Designing a minibinder against nuclear receptor 2C2-associated protein

The binder covers a broad surface of nuclear receptor 2C2-associated protein, running from the edge of the target's last strand, across a short helical stretch, to a cluster of loops bearing both greasy and charged side chains. The starting design, 94 residues long, lays an extended N-terminal segment along that strand and rests three helices against the remainder. All structures and outcomes here come from computational prediction, with the interface assessed in the model and nothing measured.

Target: MDNHCRVSSVLQRDVKQFGKQFLFDKNEDTCWNSDQGSSQWITIEFPQNVWVSQIHIQFQGGFSSKACILEGCQKDEEFVKIADFYPEDTNAHQRFTFSEQSVHKLKITFTNSTDLFGRIIVYHLDLHGHK

Starting design: GKEFSLLSTDDKGKPVEEGVEPDDEPEEGELEVDEEEEQELADAAEEQVREEFADADEEELEELVEKGRATVRKGYRHARNKRNRLALYAMLLN

Predicted starting complex, target first:
Amino acid sequence: MDNHCRVSSVLQRDVKQFGKQFLFDKNEDTCWNSDQGSSQWITIEFPQNVWVSQIHIQFQGGFSSKACILEGCQKDEEFVKIADFYPEDTNAHQRFTFSEQSVHKLKITFTNSTDLFGRIIVYHLDLHGHK
Amino acid sequence: GKEFSLLSTDDKGKPVEEGVEPDDEPEEGELEVDEEEEQELADAAEEQVREEFADADEEELEELVEKGRATVRKGYRHARNKRNRLALYAMLLN
Repeated sequence: MDNHCRVSSVLQRDVKQFGKQFLFDKNEDTCWNSDQGSSQWITIEFPQNVWVSQIHIQFQGGFSSKACILEGCQKDEEFVKIADFYPEDTNAHQRFTFSEQSVHKLKITFTNSTDLFGRIIVYHLDLHGHK
Repeated sequence: GKEFSLLSTDDKGKPVEEGVEPDDEPEEGELEVDEEEEQELADAAEEQVREEFADADEEELEELVEKGRATVRKGYRHARNKRNRLALYAMLLN
């Protein structure tokens, strides 16, 4: 994958078992596990600008977020809010559609964690749109 | 422009096929519930809460403990396979 992904934290910093690569490997057995903390997030930087219009995400029920903020920006610019979305706290694959936006970077922030310690588990993340 | 998905952009060394989108409904309860295992995880969650919120008053602490246990029970019962449950173990018992 040519995209550069960063995550806010990784459980015990064990990137081999719980790292960001497991968001994109299409393996339902593997996941990104964050560490504890009040603000968890994922950023993705694309090698070129893309038009993004849909998020596809799968959480672990119990360790999800009831509210999320999607932000985007152009190269070397500040993030601007694109949308709020409100996942259900389940293991379902969930899709959220929003007005198409041209971005160089995206940021998803998990703002209403279901876990007291702010831990987030994500098995799958995909983004859809146009190049 | 051309349609893309993050996963259909070729990952290094492995093509990504665009498959049939899964249903939005979760596959709940496919693994058998092991009551002893679920209890062990819930107890571990309770221990974490009691340690972190040791200064809370008794009524507040009981509410936090119940919430912590419920979160873990939900995770356990919603896990799709045994590896999902191992992730919960790593979080709680490690």

Each trial mutates the parent, the best design so far, and is compared with it. Mutations are always in the binder, and target residues are marked as such. Because mutations come in groups, explanations are inferences.

Problem 1. Lys67 packs against target Leu116, His78 lies on target Asn91 with a backbone hydrogen bond, and Ala79 grazes target Gln60. What does Lys67Gly + His78Leu + Ala79Lys do?

Solution. It gives a predicted loss. Gly67 and Lys79 make no lasting contact, and Leu78 trades target Asn91 for Gly61. Glycine removes the packing on target Leu116 and may also loosen the second helix.

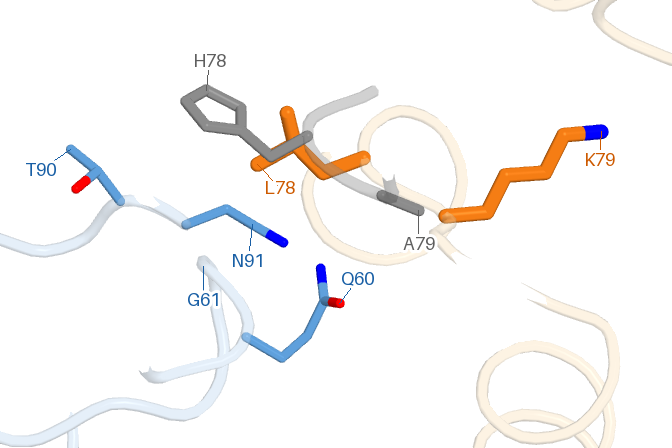
His78Leu and Ala79Lys near target Gln60, Gly61 and Asn91, with old side chains gray, new ones orange and target residues blue. Each close-up shows one of several predicted models, with close polar atoms joined by dashes; the discussion ignores those that don't recur across predictions.

Problem 2. Lys12 and Glu25 have no stable target contact, while Asp24 brushes target Ala92 and His93. How does Lys12Tyr + Asp24Pro + Glu25Lys fare?

Solution. The prediction is essentially unchanged, and the parent stays. None of the new residues engages the target, so these loop positions probably contribute little.

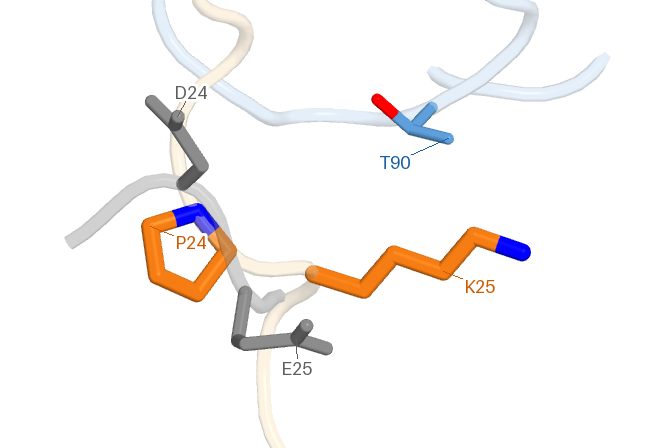
Asp24Pro and Glu25Lys near target Thr90, with the old binder overlaid on the new pose.

Problem 3. Lys12 is free of the target, Phe53 grazes target Phe117, and Asn81 hydrogen-bonds to target Asp29. What follows from Lys12Gly + Phe53Asp + Asn81Asp?

Solution. The design is predicted to bind worse. Gly12 remains free and Asp53 still only grazes, but Asp81 puts a negative charge beside target Asp29. Repulsion plausibly outweighs a new salt bridge from binder Arg83 to that aspartate.

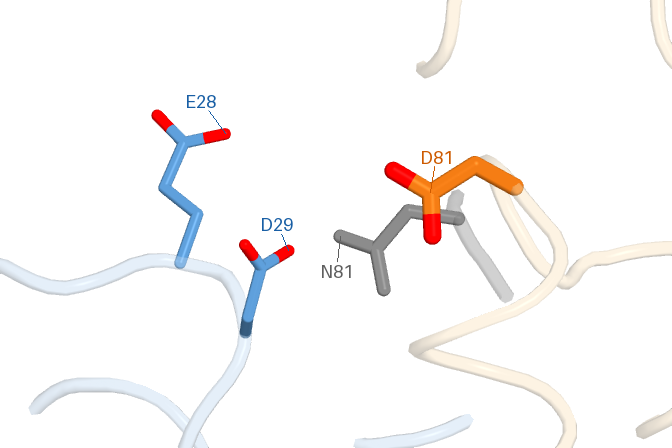
Asn81Asp beside target Glu28 and Asp29.

Problem 4. Ser5 lightly touches target Asp126 through His128, while Val49 and Glu52 pack against target Phe117. What is the effect of Ser5Thr + Val49Thr + Glu52Asp?

Solution. The change is computed to be unfavorable. Thr5 gains packing on target Asp126 and His128, and Asp52 keeps its contact, but Thr49 only skims target Leu116 and Phe117. A hydroxyl probably suits this greasy patch less than valine's methyl does.

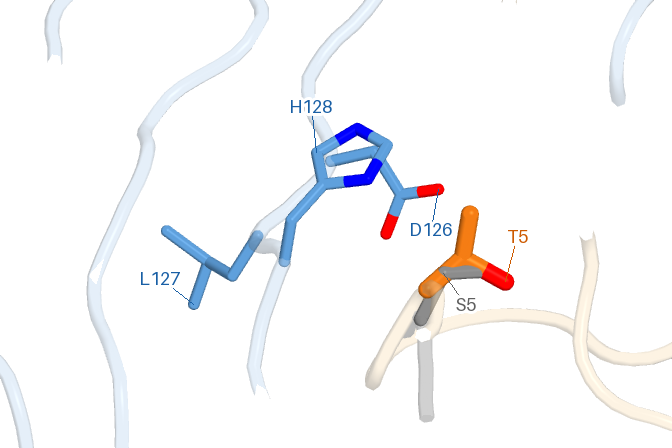
Ser5Thr alongside target Asp126, Leu127 and His128.

Problem 5. Glu3 grazes target Gly129 and His130, Leu7 packs on target Phe24, Lys26 and Asp126, and Thr71 sits against target Gly62, Phe63 and Asp115. How does Glu3His + Leu7Ala + Thr71Asp compare?

Solution. The predicted loss is large. His3 reaches target His128, but Ala7 gives up target Phe24, Asp71 loses most of its packing, and binder Leu6 loses its backbone bond to target Leu127. Shrinking a hydrophobic anchor and placing an acid near target Asp115 may both be costly.

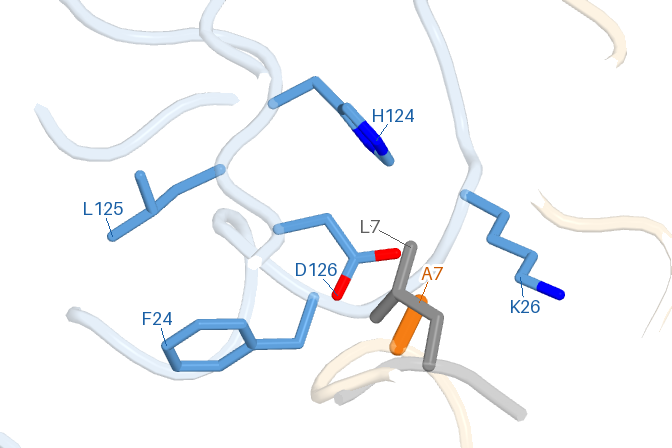
Leu7Ala near target Phe24, Lys26 and Asp126.

Problem 6. Lys2 makes a backbone hydrogen bond with target Lys131, Glu17 has no regular partner, and Ala79 grazes target Gln60. What does Lys2Met + Glu17Arg + Ala79Ser bring?

Solution. The computed result is about level, so the parent is kept. Met2 loses the backbone bond, Arg17 finds no partner, and Ser79 hydrogen-bonds to target Gln60. The loss and the gain may cancel, or both may be minor.

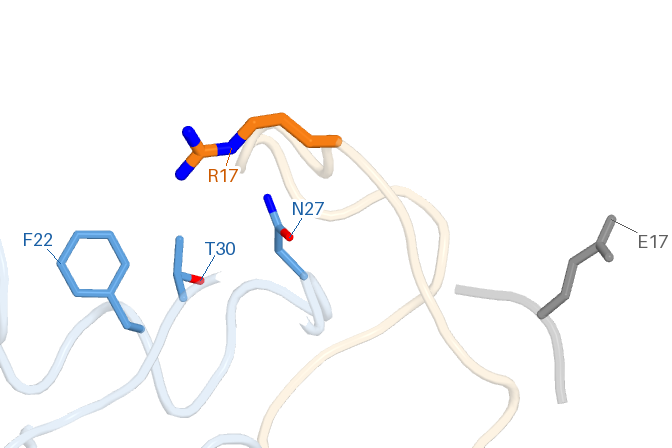
Glu17Arg with target Phe22, Asn27 and Thr30, the old binder overlaid on the new pose.

Problem 7. Glu3 grazes target Gly129 and His130, while Lys12 and Glu17 lack persistent contacts. What happens with Glu3Val + Lys12Phe + Glu17Asp?

Solution. Predicted binding holds steady, and the parent remains. Val3 packs on target His128 and Gly129, Phe12 engages nothing, and Asp17 just brushes target Arg95. An aromatic ring seems to add little without a surface to cover.

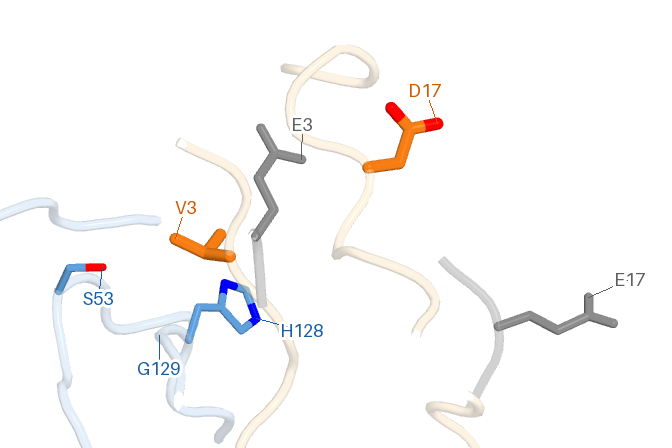
Glu3Val and Glu17Asp with target Ser53, His128 and Gly129, the old binder overlaid on the new pose.

Problem 8. Gly1 brushes target His130 and Lys131, Asp23 brushes target His93, and Leu64 packs against target Leu116. How does Gly1Ile + Asp23Gly + Leu64Glu turn out?

Solution. It is predicted to bind worse. Ile1 packs on target His130 and Gly23 loses contact. Glu64 still meets target Leu116, but a carboxylate is probably a poorer neighbor for it than another leucine.

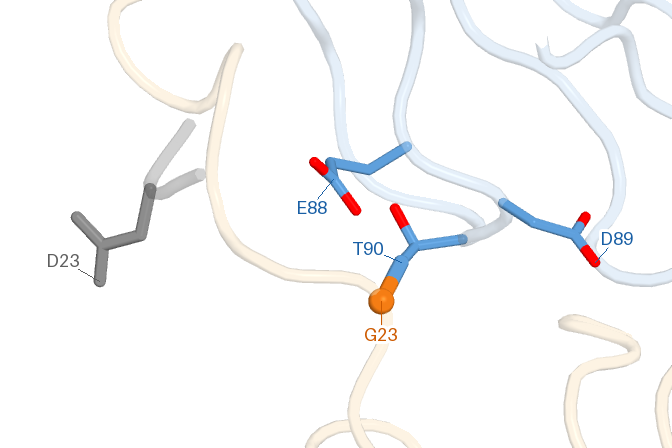
Asp23Gly near target Glu88, Asp89 and Thr90, with the old binder overlaid on the new pose.

Problem 9. Ser5 lightly touches target Asp126 through His128, and Asn84 packs on and hydrogen-bonds to target Tyr123. What comes of Ser5Val + Asn84Ile?

Solution. There is no appreciable predicted change, and the parent stands. Val5 packs on target Asp126, and Ile84 on target Gln60 and Tyr123. Added packing may compensate for the missing hydrogen bond.

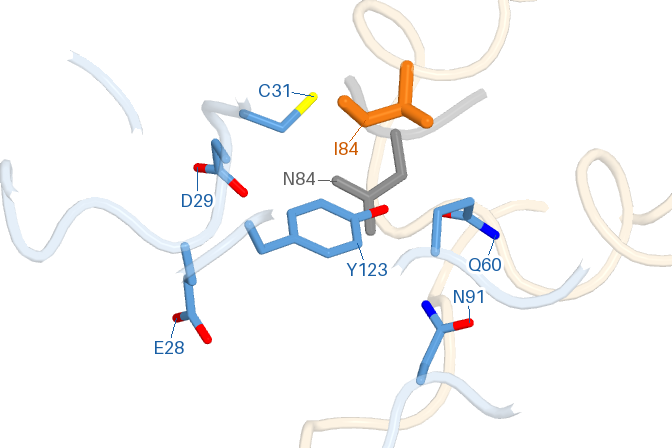
Asn84Ile among target Asp29, Gln60 and Tyr123.

Problem 10. Phe4 packs on target Val50 and His128 through Lys131, pairing its backbone with target Gly129, while His78 lies on target Asn91. What does Phe4Tyr + His78Asn do?

Solution. It yields a predicted gain and becomes the parent. Tyr4 keeps the pairing, packs on target His130 and Lys131, and hydrogen-bonds to the latter's backbone. Asn78 retains the backbone bond to target Asn91, and binder Glu3 now bonds to target Ser53. Extra polar contacts at the strand's end may help, though neither mutation can be credited alone.

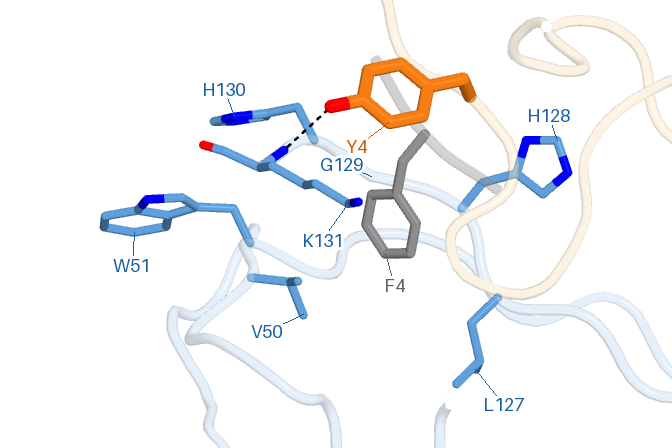
Phe4Tyr near target Val50 and His128 through Lys131.

Problem 11. In this parent, Gly1 is unengaged, and Glu3 bonds to target Ser53, packs on target Gly129 and lies near the like-charged target Glu100. How does Gly1Gln + Glu3Leu fare?

Solution. The pair is computed to be unfavorable. Gln1 bonds to target His130, but Leu3 keeps only its packing, and binder Tyr4 lets go of target His130 and Lys131. Removing the repulsion apparently fails to repay the lost contacts.

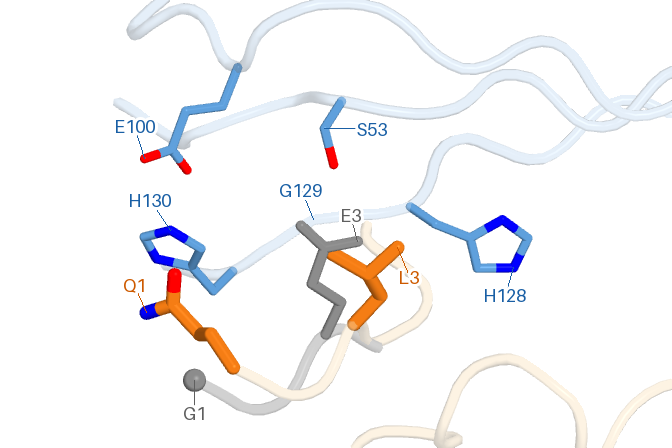
Glu3Leu and Gly1Gln near target Ser53, Glu100 and His130.

Problem 12. Glu18 grazes target His128, and Arg80 grazes target Gln58, Asn91 and His93. What is the effect of Glu18Phe + Arg80Glu?

Solution. The design is predicted to bind far worse. Neither new residue holds a contact, and binder Tyr4 loses target Lys131. These changes hardly explain so large a drop, although reversing a charge in the region of target Glu28 and Asp29 could contribute.

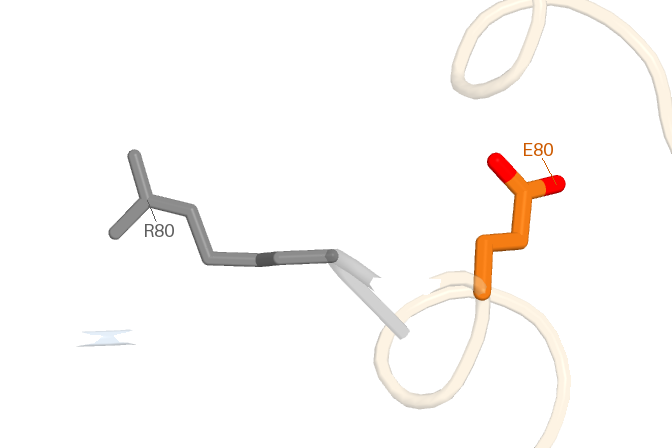
Arg80Glu, with the old binder overlaid on the new pose and no target residue near enough to draw.

Problem 13. Tyr4 contacts target Gly129 through Lys131, and Asp23 now packs on target Ala92 and hydrogen-bonds to the backbone of target His93. What follows from Tyr4Phe + Asp23Val?

Solution. A predicted loss follows. Phe4 packs more widely, reaching target Val50 and Val52, but lacks the bond to target Lys131, while Val23 disengages. Lost hydrogen bonds at either site could be responsible.

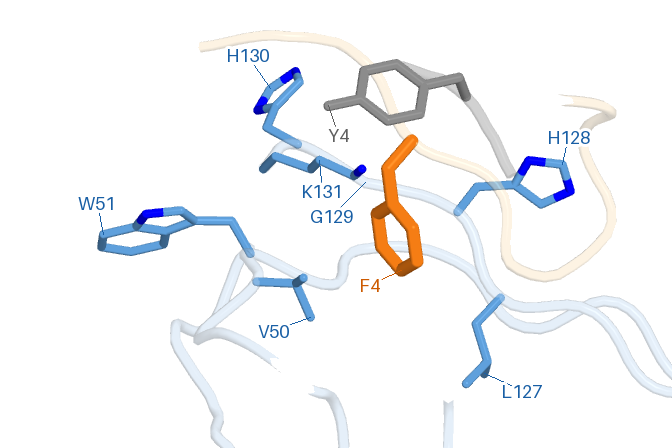
Tyr4Phe near target Val50, His130 and Lys131.

Problem 14. Val49 packs on target Phe117, Gly68 grazes target Leu116, and Asn84 bonds to target Tyr123. How does Val49Ala + Gly68Leu + Asn84Tyr compare?

Solution. It is computed to be strongly unfavorable. Ala49 retains only a light touch, and Leu68 packs on target Leu116 and Phe117 as binder Lys67 loses its contact. Tyr84 packs on target Glu28 and Tyr123 without the hydrogen bond. Isoleucine was tolerated at 84 without that bond, so crowding by bulkier residues, or valine's removal, is a likelier cause.

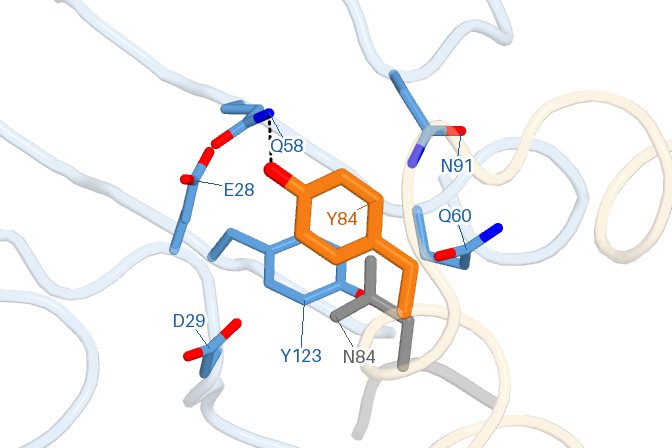
Asn84Tyr among target Glu28, Asp29 and Tyr123.

Problem 15. Glu3 bonds to target Ser53, while Ser5 bonds to target Asp126 and packs on target His128. What does Glu3Leu + Ser5Arg bring?

Solution. Predicted binding is worse. Both new residues pack on target His128, but neither keeps its predecessor's hydrogen bond, and binder Tyr4 again loses target His130 and Lys131. The resemblance to trial 11 casts suspicion on Leu3 in this parent.

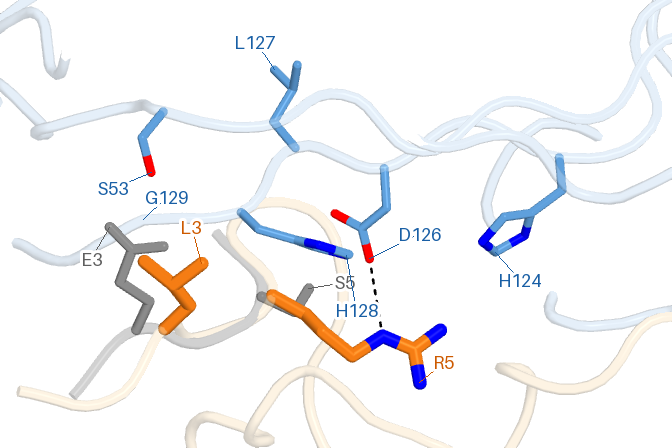
Ser5Arg and Glu3Leu near target Ser53, Asp126 and His128.

Problem 16. Tyr4 contacts target Gly129 through Lys131, Asp23 holds target Ala92 and His93, and Pro26 packs on target Thr90 and Ala92. What happens with Tyr4Asn + Asp23Ser + Pro26Asn?

Solution. The result is a predicted loss. Asn4 keeps only its backbone pairing, and Ser23 and Asn26 come away from the target. Losing both the aromatic ring and the loop's foothold probably weakens the fit.

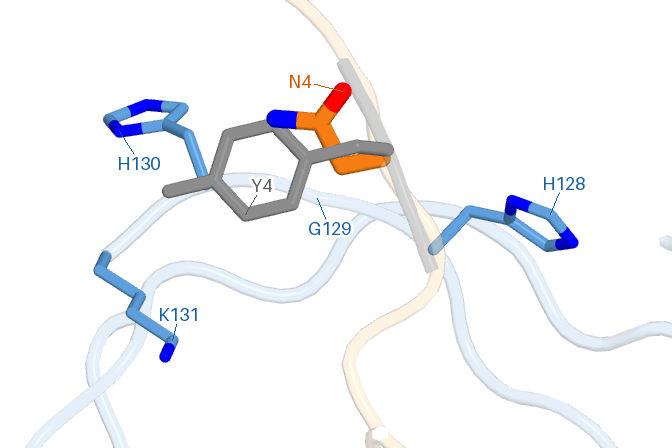
Tyr4Asn beside target His128 through Lys131.

Problem 17. Ser5 contacts target Asp126 and His128, Lys67 packs on target Leu116, and Ala90 packs on target Phe18 with a backbone bond to target Gln12. How does Ser5Arg + Lys67Tyr + Ala90Ile turn out?

Solution. It is predicted to bind better and becomes the parent. Tyr67 packs on target Thr114 and Leu116 and bonds to the Thr114 backbone, while Ile90 covers target Leu11, Gln12 and Phe18. Arg5 packs on target Asp126 and His128, though near the like-charged target Arg95, and binder Tyr4 loses its bond to target Lys131. Since Arg5 also appeared in the predicted loss of trial 15, fuller hydrophobic coverage at 67 and 90 is the likelier explanation.

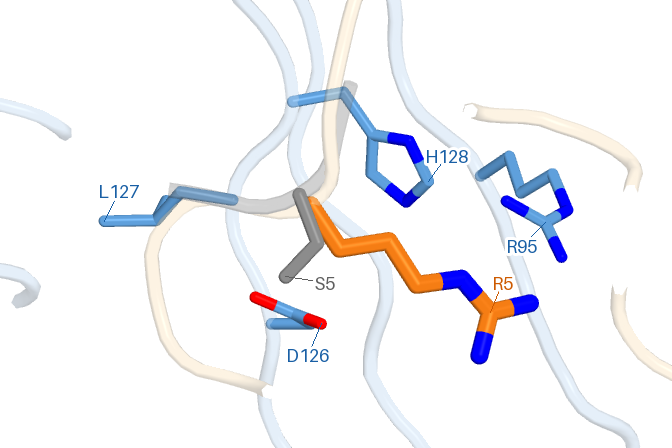
Ser5Arg near target Arg95, Asp126 and His128.

Problem 18. Leu6 packs on target Val50 and Leu127 through His130, pairing its backbone with target Leu127. Ala79 grazes target Gln60 and Tyr123, and Asn84 bonds to target Asp29 and Tyr123. What does Leu6His + Ala79Ser + Asn84Asp do?

Solution. It gives a large predicted loss, and the modelled pose is too uncertain to assign contacts. Ser79 was tolerated earlier, so suspicion falls on a polar histidine in a hydrophobic site and an acid near target Asp29.

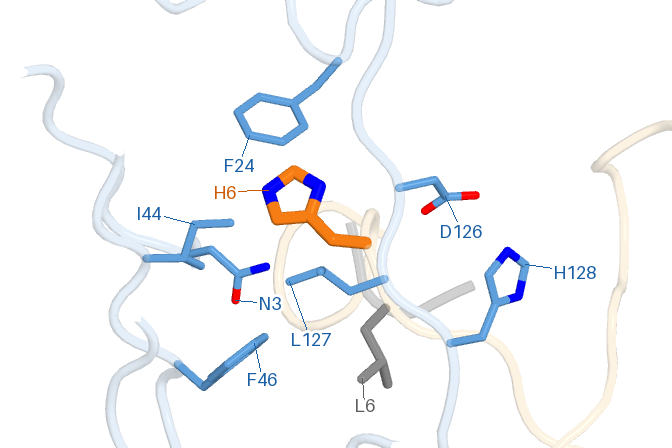
Leu6His with target Phe24, Ile44, Phe46 and Leu127.

The best design comes from trial 17 and carries Phe4Tyr + Ser5Arg + Lys67Tyr + His78Asn + Ala90Ile. It is predicted to bind far better than the starting design, with a confidently modelled interface.

Final design: GKEYRLLSTDDKGKPVEEGVEPDDEPEEGELEVDEEEEQELADAAEEQVREEFADADEEELEELVEYGRATVRKGYRNARNKRNRLALYIMLLN

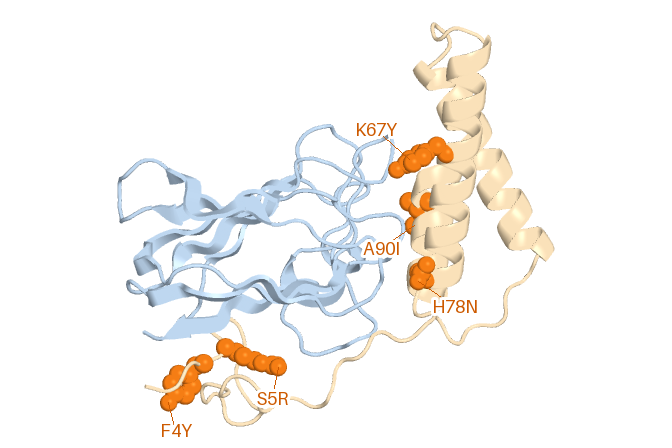
The final complex, with the target pale blue, the binder pale orange and side chains that differ from the start as orange spheres.

Along the target's last strand, the predictions favor backbone pairing through binder positions 4 and 6, an aromatic residue at 4, and leucines at 6 and 7 against hydrophobic target residues such as Val50, Leu127 and Phe24. Around target Leu116 and Phe117, they favor keeping binder Val49 and Leu64, with a tyrosine at 67 that both packs and hydrogen-bonds. Binder Thr71 and Leu88 cover target Phe63, while Ile90 and Met91 suit the greasy surface around target Leu11.

The polar middle of the site appears to want neutral hydrogen-bonding or positive residues. Binder Lys74 pairs with target Asp89, Arg80 with target Glu28 and Asp29, and asparagines at 78, 81 and 84 meet target Asn91, Asp29 and Tyr123. The predictions disfavor designs with acids at binder positions 64, 71, 80, 81 or 84, added bulk at 68 and 84 together, or smaller or polar replacements for the hydrophobic anchors, although none of these changes was tested alone.